# Reading an antibody interface with a Cro/Cl family transcriptional regulator

The target, a Cro/Cl family transcriptional regulator from Burkholderiales: MMIKYIPVIAMSMLSLSAMAVQKDITVVADVDPTLELLQPDGSALPSTLRLSYVPGSGLQKQSVQTKIFSNDASRDLQVRLAVEPQLVSVTNTSAEPIPLSVAYGGKELNVTPITIKASDVFTDASATSTTNMPLEIKPSKASVITTAGSYQGVVSIVLTQAAKAVAPPSK

The starting antibody Fv: VH: EVQLQQSGAELVKPGASVKLSCKASGYTFTEGFMYWVKQRPGQGPEWIGEIYPSRGDTKFNEKFKSKATLTVDKSSSTAYIQLSSLTSEDSAVYYCSSDYYDFKTSHYDYYWGQGTTLTVSS VL: DVVMTQTPKFLLVSAGDRVTITCKASQSVNYFLAWYQQKPGQSPKLLIYYASNRATGVPDRFTGSGYGTDFTFTISAVQAEDLAVYFCQQDYSSVYTFGGGTKLEIK

Predicted structure:
Amino acid sequence: MMIKYIPVIAMSMLSLSAMAVQKDITVVADVDPTLELLQPDGSALPSTLRLSYVPGSGLQKQSVQTKIFSNDASRDLQVRLAVEPQLVSVTNTSAEPIPLSVAYGGKELNVTPITIKASDVFTDASATSTTNMPLEIKPSKASVITTAGSYQGVVSIVLTQAAKAVAPPSK
Amino acid sequence: EVQLQQSGAELVKPGASVKLSCKASGYTFTEGFMYWVKQRPGQGPEWIGEIYPSRGDTKFNEKFKSKATLTVDKSSSTAYIQLSSLTSEDSAVYYCSSDYYDFKTSHYDYYWGQGTTLTVSS
Amino acid sequence: DVVMTQTPKFLLVSAGDRVTITCKASQSVNYFLAWYQQKPGQSPKLLIYYASNRATGVPDRFTGSGYGTDFTFTISAVQAEDLAVYFCQQDYSSVYTFGGGTKLEIK
């Protein structure tokens, strides 16, 4: 009796295991003590984002709305990635990594810092947070995943506050 | 102000190749993707692919992977599409496009070039 | 590829009419759905992104809604300058795809 149901259970488990592709992205932010990277309502970002995979369509992207909370709306912000992000199979070590792209406020990030001008993102000098800035994560290359399995990756964002401008001495 | 200025119309014979250009200004070229779109008369657009100028990474609609080659020249902020083995099916308007996010309004604007008309005539 | 089925293909309306256009995706595209306006001889212009957000400078009469597979675009009171082809586009999947378009004419 147990043998008659094993093929069905094994077939269901094999189908689920063979078709199930889990893609969890951990977002880590290294943020100056004067700054916070939060959702617009002030809650923490989700620590894990999941990219969906659809056979034939590939990996789907994910987005989270954010704001940067700052103690000084006159100071520019710098943002970069600590390392180039990728998804790596944790179930098959021979699978090719899947490189990711990360866009913040519509600007693609990499390991070279970009500057976000205070005048662009703070409405006035009394602002305590930026306007909304979406964080988007997607595969950076056309990818057909040829190796099933669980994939994990880390997006490490470095966010720093620029030093205050020192006015040159008057004549 | 963001501008995408595309090269002029092309009239080519079947079997030839052509290279179309898209010069970007008003934003940092290496901070966003450049997208390419084909539109034949009376039809909806088709996404050809994209290129990330900072690294040269490309992603294609599989339909166009053997037809199109995407490159950039970072020093001139110019993106290129090369179309090979041209047929009458390649006659279309080709657009470049780039995302722009306006921080002050918290809204996306997607900028499009004016388009380049390619005519492949036997 | 995600197939975007757009209806209707053609609308002839009077100024001031309400226009509704629908777009149905063959699989979920979450909220990653945009609406474009393309006037004769022009490049596409973004009207709506993320299903419901108006792009900068887009009048309030243009609205979008929906999630997953079913999306709606509405012009609340059509004006003569709204004569165009309108189309949806998803950018959720790795291959971006467009609807076939809706030609709007004003009588």

Binder residues carry H: or L: for the heavy or light chain, and target residues have no prefix. Numbering is sequential along each chain. Every structure and binding effect here is computed, not measured.

The site is mostly strands and loops. The light chain meets the stretch from V54 to S63. CDR-H3 lies against G105, V121, M133 and P134, while the other heavy-chain loops face K107, E108 and K138. Each variant is built on, and compared with, the best design so far, called the working design.

## 1. H:Y101->F

With H:Y101->F, binding is expected to fall far below the working design's. This CDR-H3 tyrosine rests on G105 and P134 and hydrogen-bonds to the N132 backbone. Phenylalanine keeps the ring but lacks the hydroxyl, and the variant has no reliable pose, suggesting that this bond helps anchor the loop.

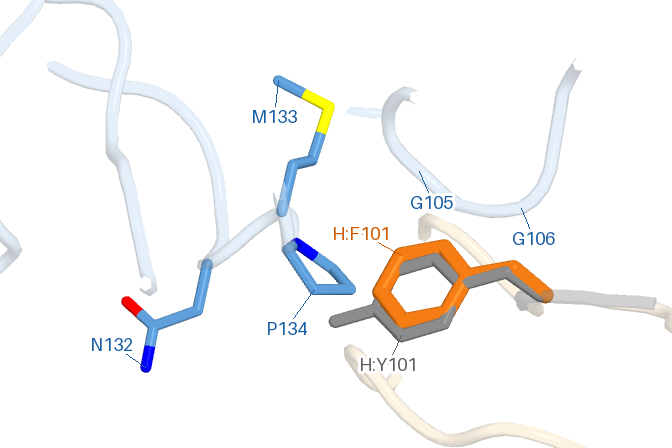
H:Y101->F near G105, N132 and P134, with the old side chain gray, the new one orange and target residues blue. In every panel, a dashed line is a polar contact in that particular model; a bond that most other predictions lack is treated as absent in the text.

## 2. H:D57->V/H:Y101->F/H:F103->P

The predicted binding of H:D57->V/H:Y101->F/H:F103->P greatly underperforms the working design. H:D57 only grazes S140 and K141, but H:F103 covers a patch including I116, V121 and M133. Proline would likely fill it poorly. The pose is uncertain, however, and H:Y101->F is costly alone, so the other mutations cannot be judged.

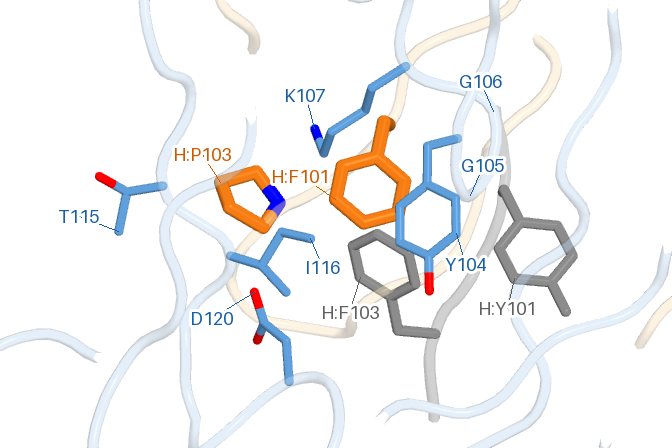
H:F103->P and H:Y101->F, overlaid on the earlier pose, near G105, K107 and I116.

## 3. L:Y31->I

The CDR-L1 mutation L:Y31->I is predicted to weaken binding. The tyrosine only brushes S63, and the isoleucine variant cannot be placed confidently. So slight a contact does not explain the loss.

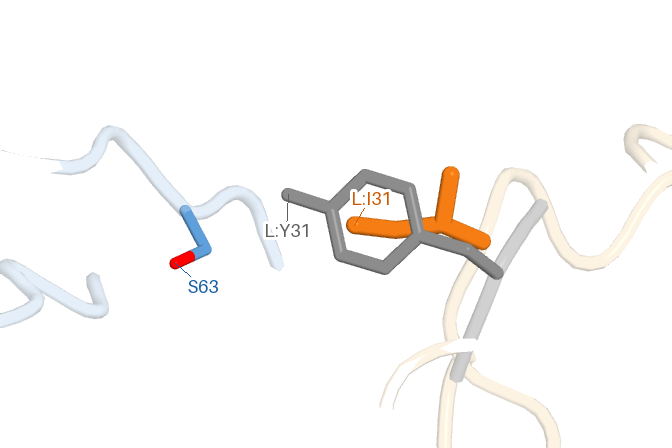
L:Y31->I beside S63.

## 4. H:E50->T/H:T58->N/L:S94->F

H:E50->T/H:T58->N/L:S94->F probably impairs binding severely, according to the prediction. Threonine cannot keep H:E50's salt bridge to K138, and phenylalanine cannot supply L:S94's hydrogen bond to the L59 backbone. H:T58 is marginal, near S140 and K141. Either lost bond could matter, but no dependable pose emerges and the effects are inseparable.

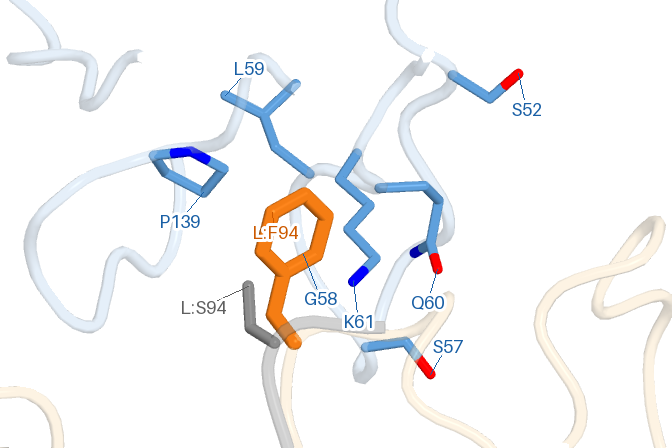
L:S94->F, overlaid on the earlier pose, near S57, L59 and Q60.

## 5. H:F103->W/H:Y108->H/L:F32->L

Under H:F103->W/H:Y108->H/L:F32->L, binding is expected to drop sharply. Three packing rings change together: H:F103 on the V121 patch, H:Y108 on P134, and L:F32 along K61, Q62 and S63. Tryptophan may crowd its site while the smaller replacements cover less, though the unresolved pose leaves this conjectural.

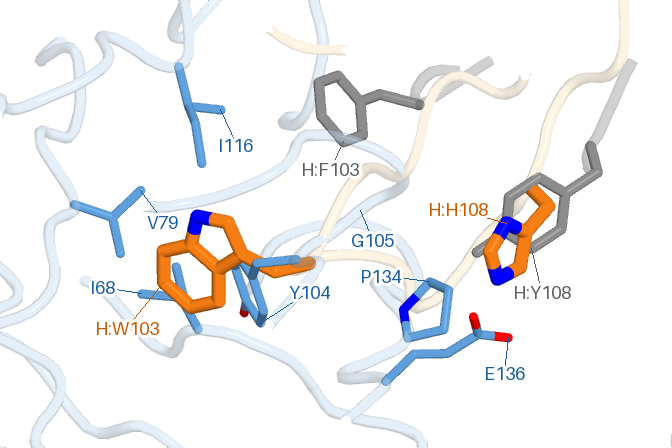
H:F103->W and H:Y108->H, overlaid on the earlier pose, near G105, I116 and P134.

## 6. L:Q27->E

The computed binding of L:Q27->E falls short of the working design's. In CDR-L1, the glutamine lies against V54 and hydrogen-bonds to S57. Glutamate has a similar shape but is charged and cannot donate a hydrogen bond. Either difference might hurt, and no trustworthy pose settles which.

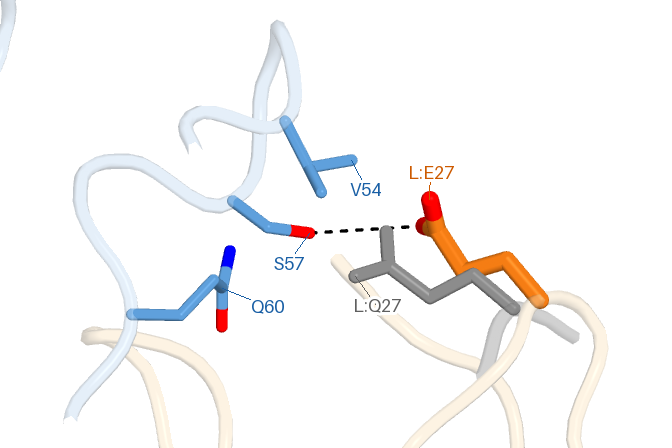
L:Q27->E near V54, S57 and Q60.

## 7. H:G32->A/H:S106->N/L:S93->T

H:G32->A/H:S106->N/L:S93->T, spanning three loops, is predicted to weaken binding greatly. H:G32 skims E108, H:S106 skims T131 and N132, and L:S93 bonds to Q60 through its backbone. Each replacement adds bulk and might disturb its loop, but the variant's placement is uncertain and these contacts offer no clear cause.

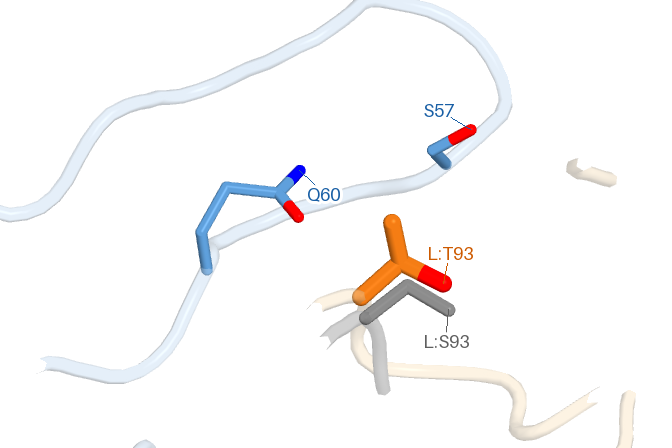
L:S93->T near S57 and Q60.

## 8. H:F33->W/H:Y108->F/L:Q27->F

H:F33->W/H:Y108->F/L:Q27->F probably damages modelled binding badly. It enlarges the ring lying on E108 and K138, strips the hydroxyl from the ring on P134, and removes the amide that bonds to S57. With no credible pose, the loss cannot be assigned to one mutation.

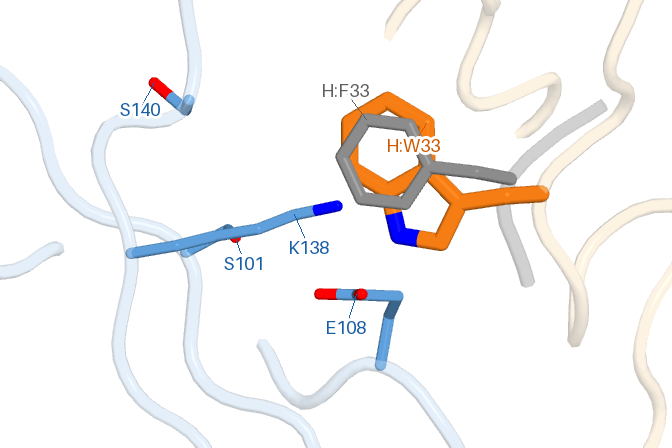
H:F33->W, overlaid on the earlier pose, near S101, E108 and K138.

## 9. L:Y92->A

With L:Y92->A, binding is expected to increase, and this becomes the working design. Alanine preserves both of this CDR-L3 position's contacts: packing on Q60 and a backbone-to-backbone hydrogen bond with K61. The ring therefore seems dispensable, and its removal may let the interface resettle.

New hydrogen bonds link H:K104 to the S119 backbone, the L:S28 backbone to Q60, and L:Y50 to S63. Those from L:S93 to Q60, L:S94 to L59 and L:Y96 to K138 disappear.

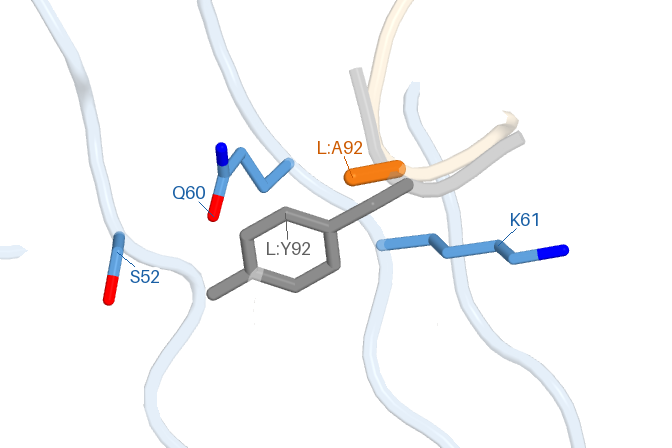
L:Y92->A near Q60 and K61.

## 10. H:Y108->F

Taken alone, H:Y108->F is predicted to underperform the working design by a wide margin, with no convincing pose. The tyrosine packs on P134, as phenylalanine could in principle. Its hydroxyl therefore appears important, although the contacts do not reveal why.

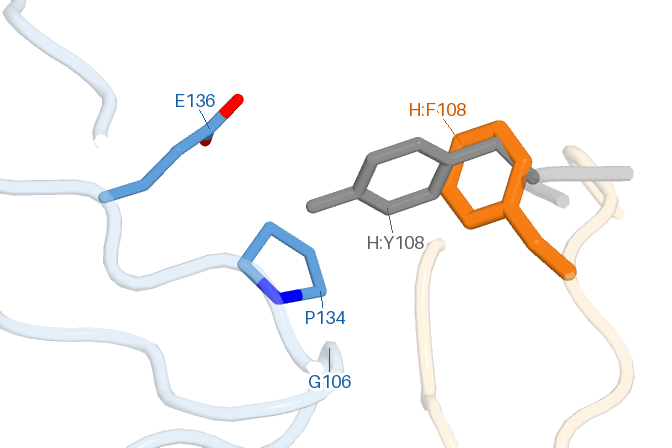
H:Y108->F, overlaid on the earlier pose, near G106, P134 and E136.

## 11. H:S106->Y

The CDR-H3 mutation H:S106->Y is predicted to weaken binding substantially. In the current working design, this serine hydrogen-bonds to the N132 backbone. Tyrosine carries its hydroxyl much farther out on a bulky ring and may not fit, though the variant's pose is too uncertain to confirm a clash.

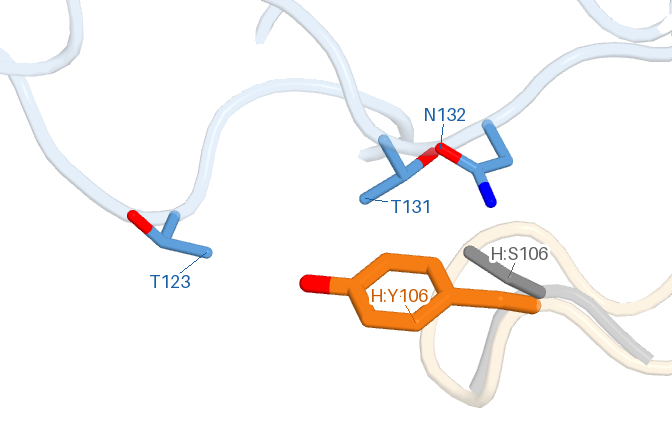
H:S106->Y near T123, T131 and N132.

## 12. L:S94->D

L:S94->D probably improves modelled binding greatly, and it joins L:Y92->A in the working design. The serine by now makes only glancing contact with S57 and A142. Aspartate packs on A142 and S143, hydrogen-bonds to both the side chain and backbone of S143, and pairs its own backbone with that of S57. A short carboxylate plausibly suits these hydrogen-bond donors, letting CDR-L3 bridge two target segments.

H:D57 also gains packing and a hydrogen bond with S140, plus a salt bridge to K141, while H:K104 loses its S119 bond.

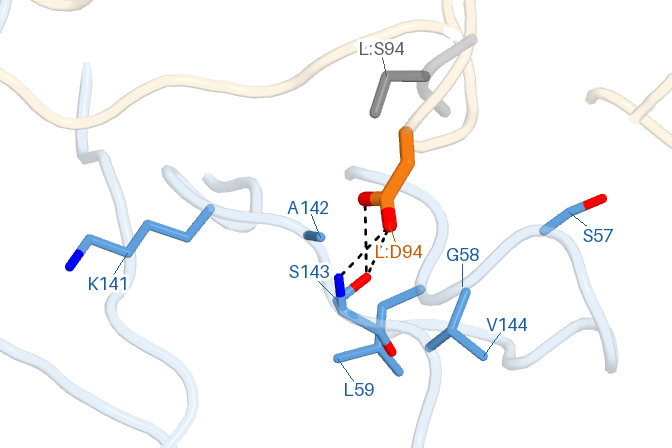
L:S94->D near S57, A142 and S143.

## 13. H:Y52->F/H:K104->S/L:D91->E

Once H:Y52->F/H:K104->S/L:D91->E is introduced, binding is expected to rise, and all three mutations are carried forward. In CDR-H2, H:F52 stays against S101, K138 and S140 but gives up the tyrosine's E108 contact and hydrogen bond to K138. H:S104 leaves D120 and has no stable partner. L:E91 keeps its backbone bond to K61 without the former salt bridge.

H:F33 gains packing on A103, E108 and K138, while the bonds from H:S106 to N132 and L:Y50 to S63 are lost. Better seating of H:F33 may outweigh these losses, but no single mutation can take the credit.

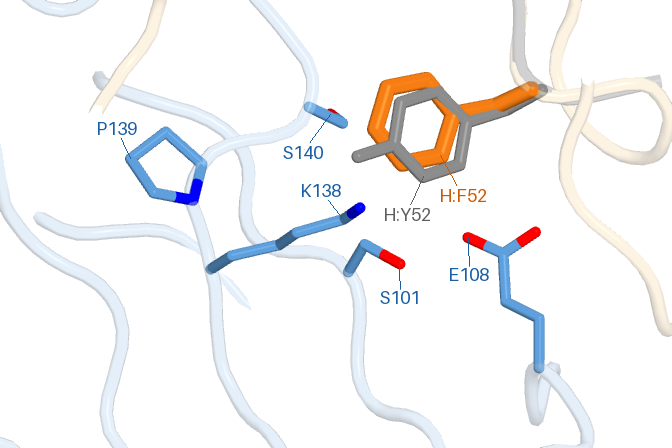
H:Y52->F near S101, E108, K138 and S140.

## 14. H:F52->Q

The predicted binding of H:F52->Q trails far behind the working design's. Glutamine trades the ring's packing on S101, K138 and S140 for a hydrogen bond to S101. L:Y50 regains its S63 bond, but H:Y35 loses its bond to K138, and H:D57 and H:K59 stop packing on S140 and A142, respectively. An aromatic ring here, whether tyrosine or phenylalanine, seems to support the surrounding contacts.

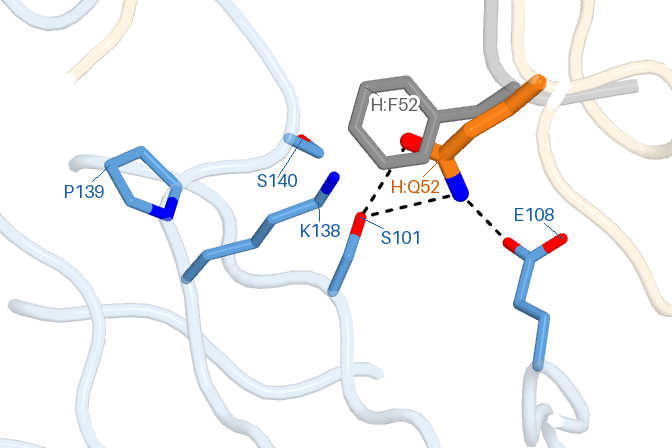
H:F52->Q near S101, K138 and S140.

## The resulting design

The best design overall is variant 13, carrying H:Y52->F/H:K104->S/L:D91->E/L:Y92->A/L:S94->D. Its interface is modelled confidently, and it is predicted to bind far better than the start.

Its sequence: VH: EVQLQQSGAELVKPGASVKLSCKASGYTFTEGFMYWVKQRPGQGPEWIGEIFPSRGDTKFNEKFKSKATLTVDKSSSTAYIQLSSLTSEDSAVYYCSSDYYDFSTSHYDYYWGQGTTLTVSS VL: DVVMTQTPKFLLVSAGDRVTITCKASQSVNYFLAWYQQKPGQSPKLLIYYASNRATGVPDRFTGSGYGTDFTFTISAVQAEDLAVYFCQQEASDVYTFGGGTKLEIK

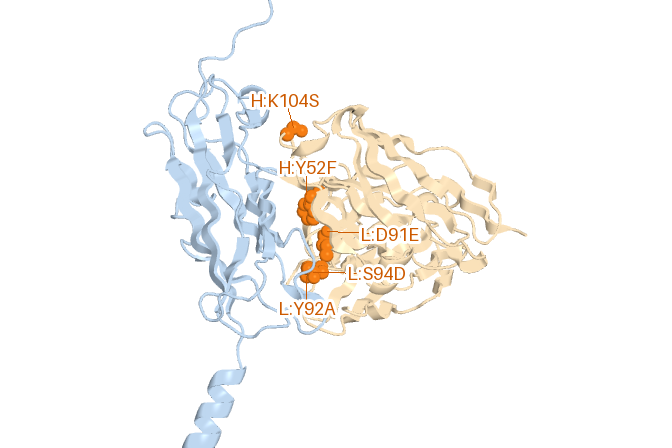
The whole final complex, with the target pale blue, the binder pale orange and side chains that differ from the start as orange spheres.

## What this target wants

On the heavy chain, the predictions favor tyrosines at H:101 and H:108 beside P134, and an aromatic ring at H:52 against S101, K138 and S140. The best model also retains H:F33 on E108, H:F103 on the V121 patch, and salt bridges from H:E31 to K107 and H:E50 to K138, though none was tested alone.

On the light chain, they favor a small side chain at L:92, whose backbone pairs with K61, and aspartate at L:94 to engage S143. They also support keeping L:Q27 beside S57 and L:Y31 beside S63.

The models argue against removing either of those CDR-H3 tyrosine hydroxyls, putting a large ring at H:106, placing glutamate at L:27, or trading the H:52 ring for a flexible polar side chain.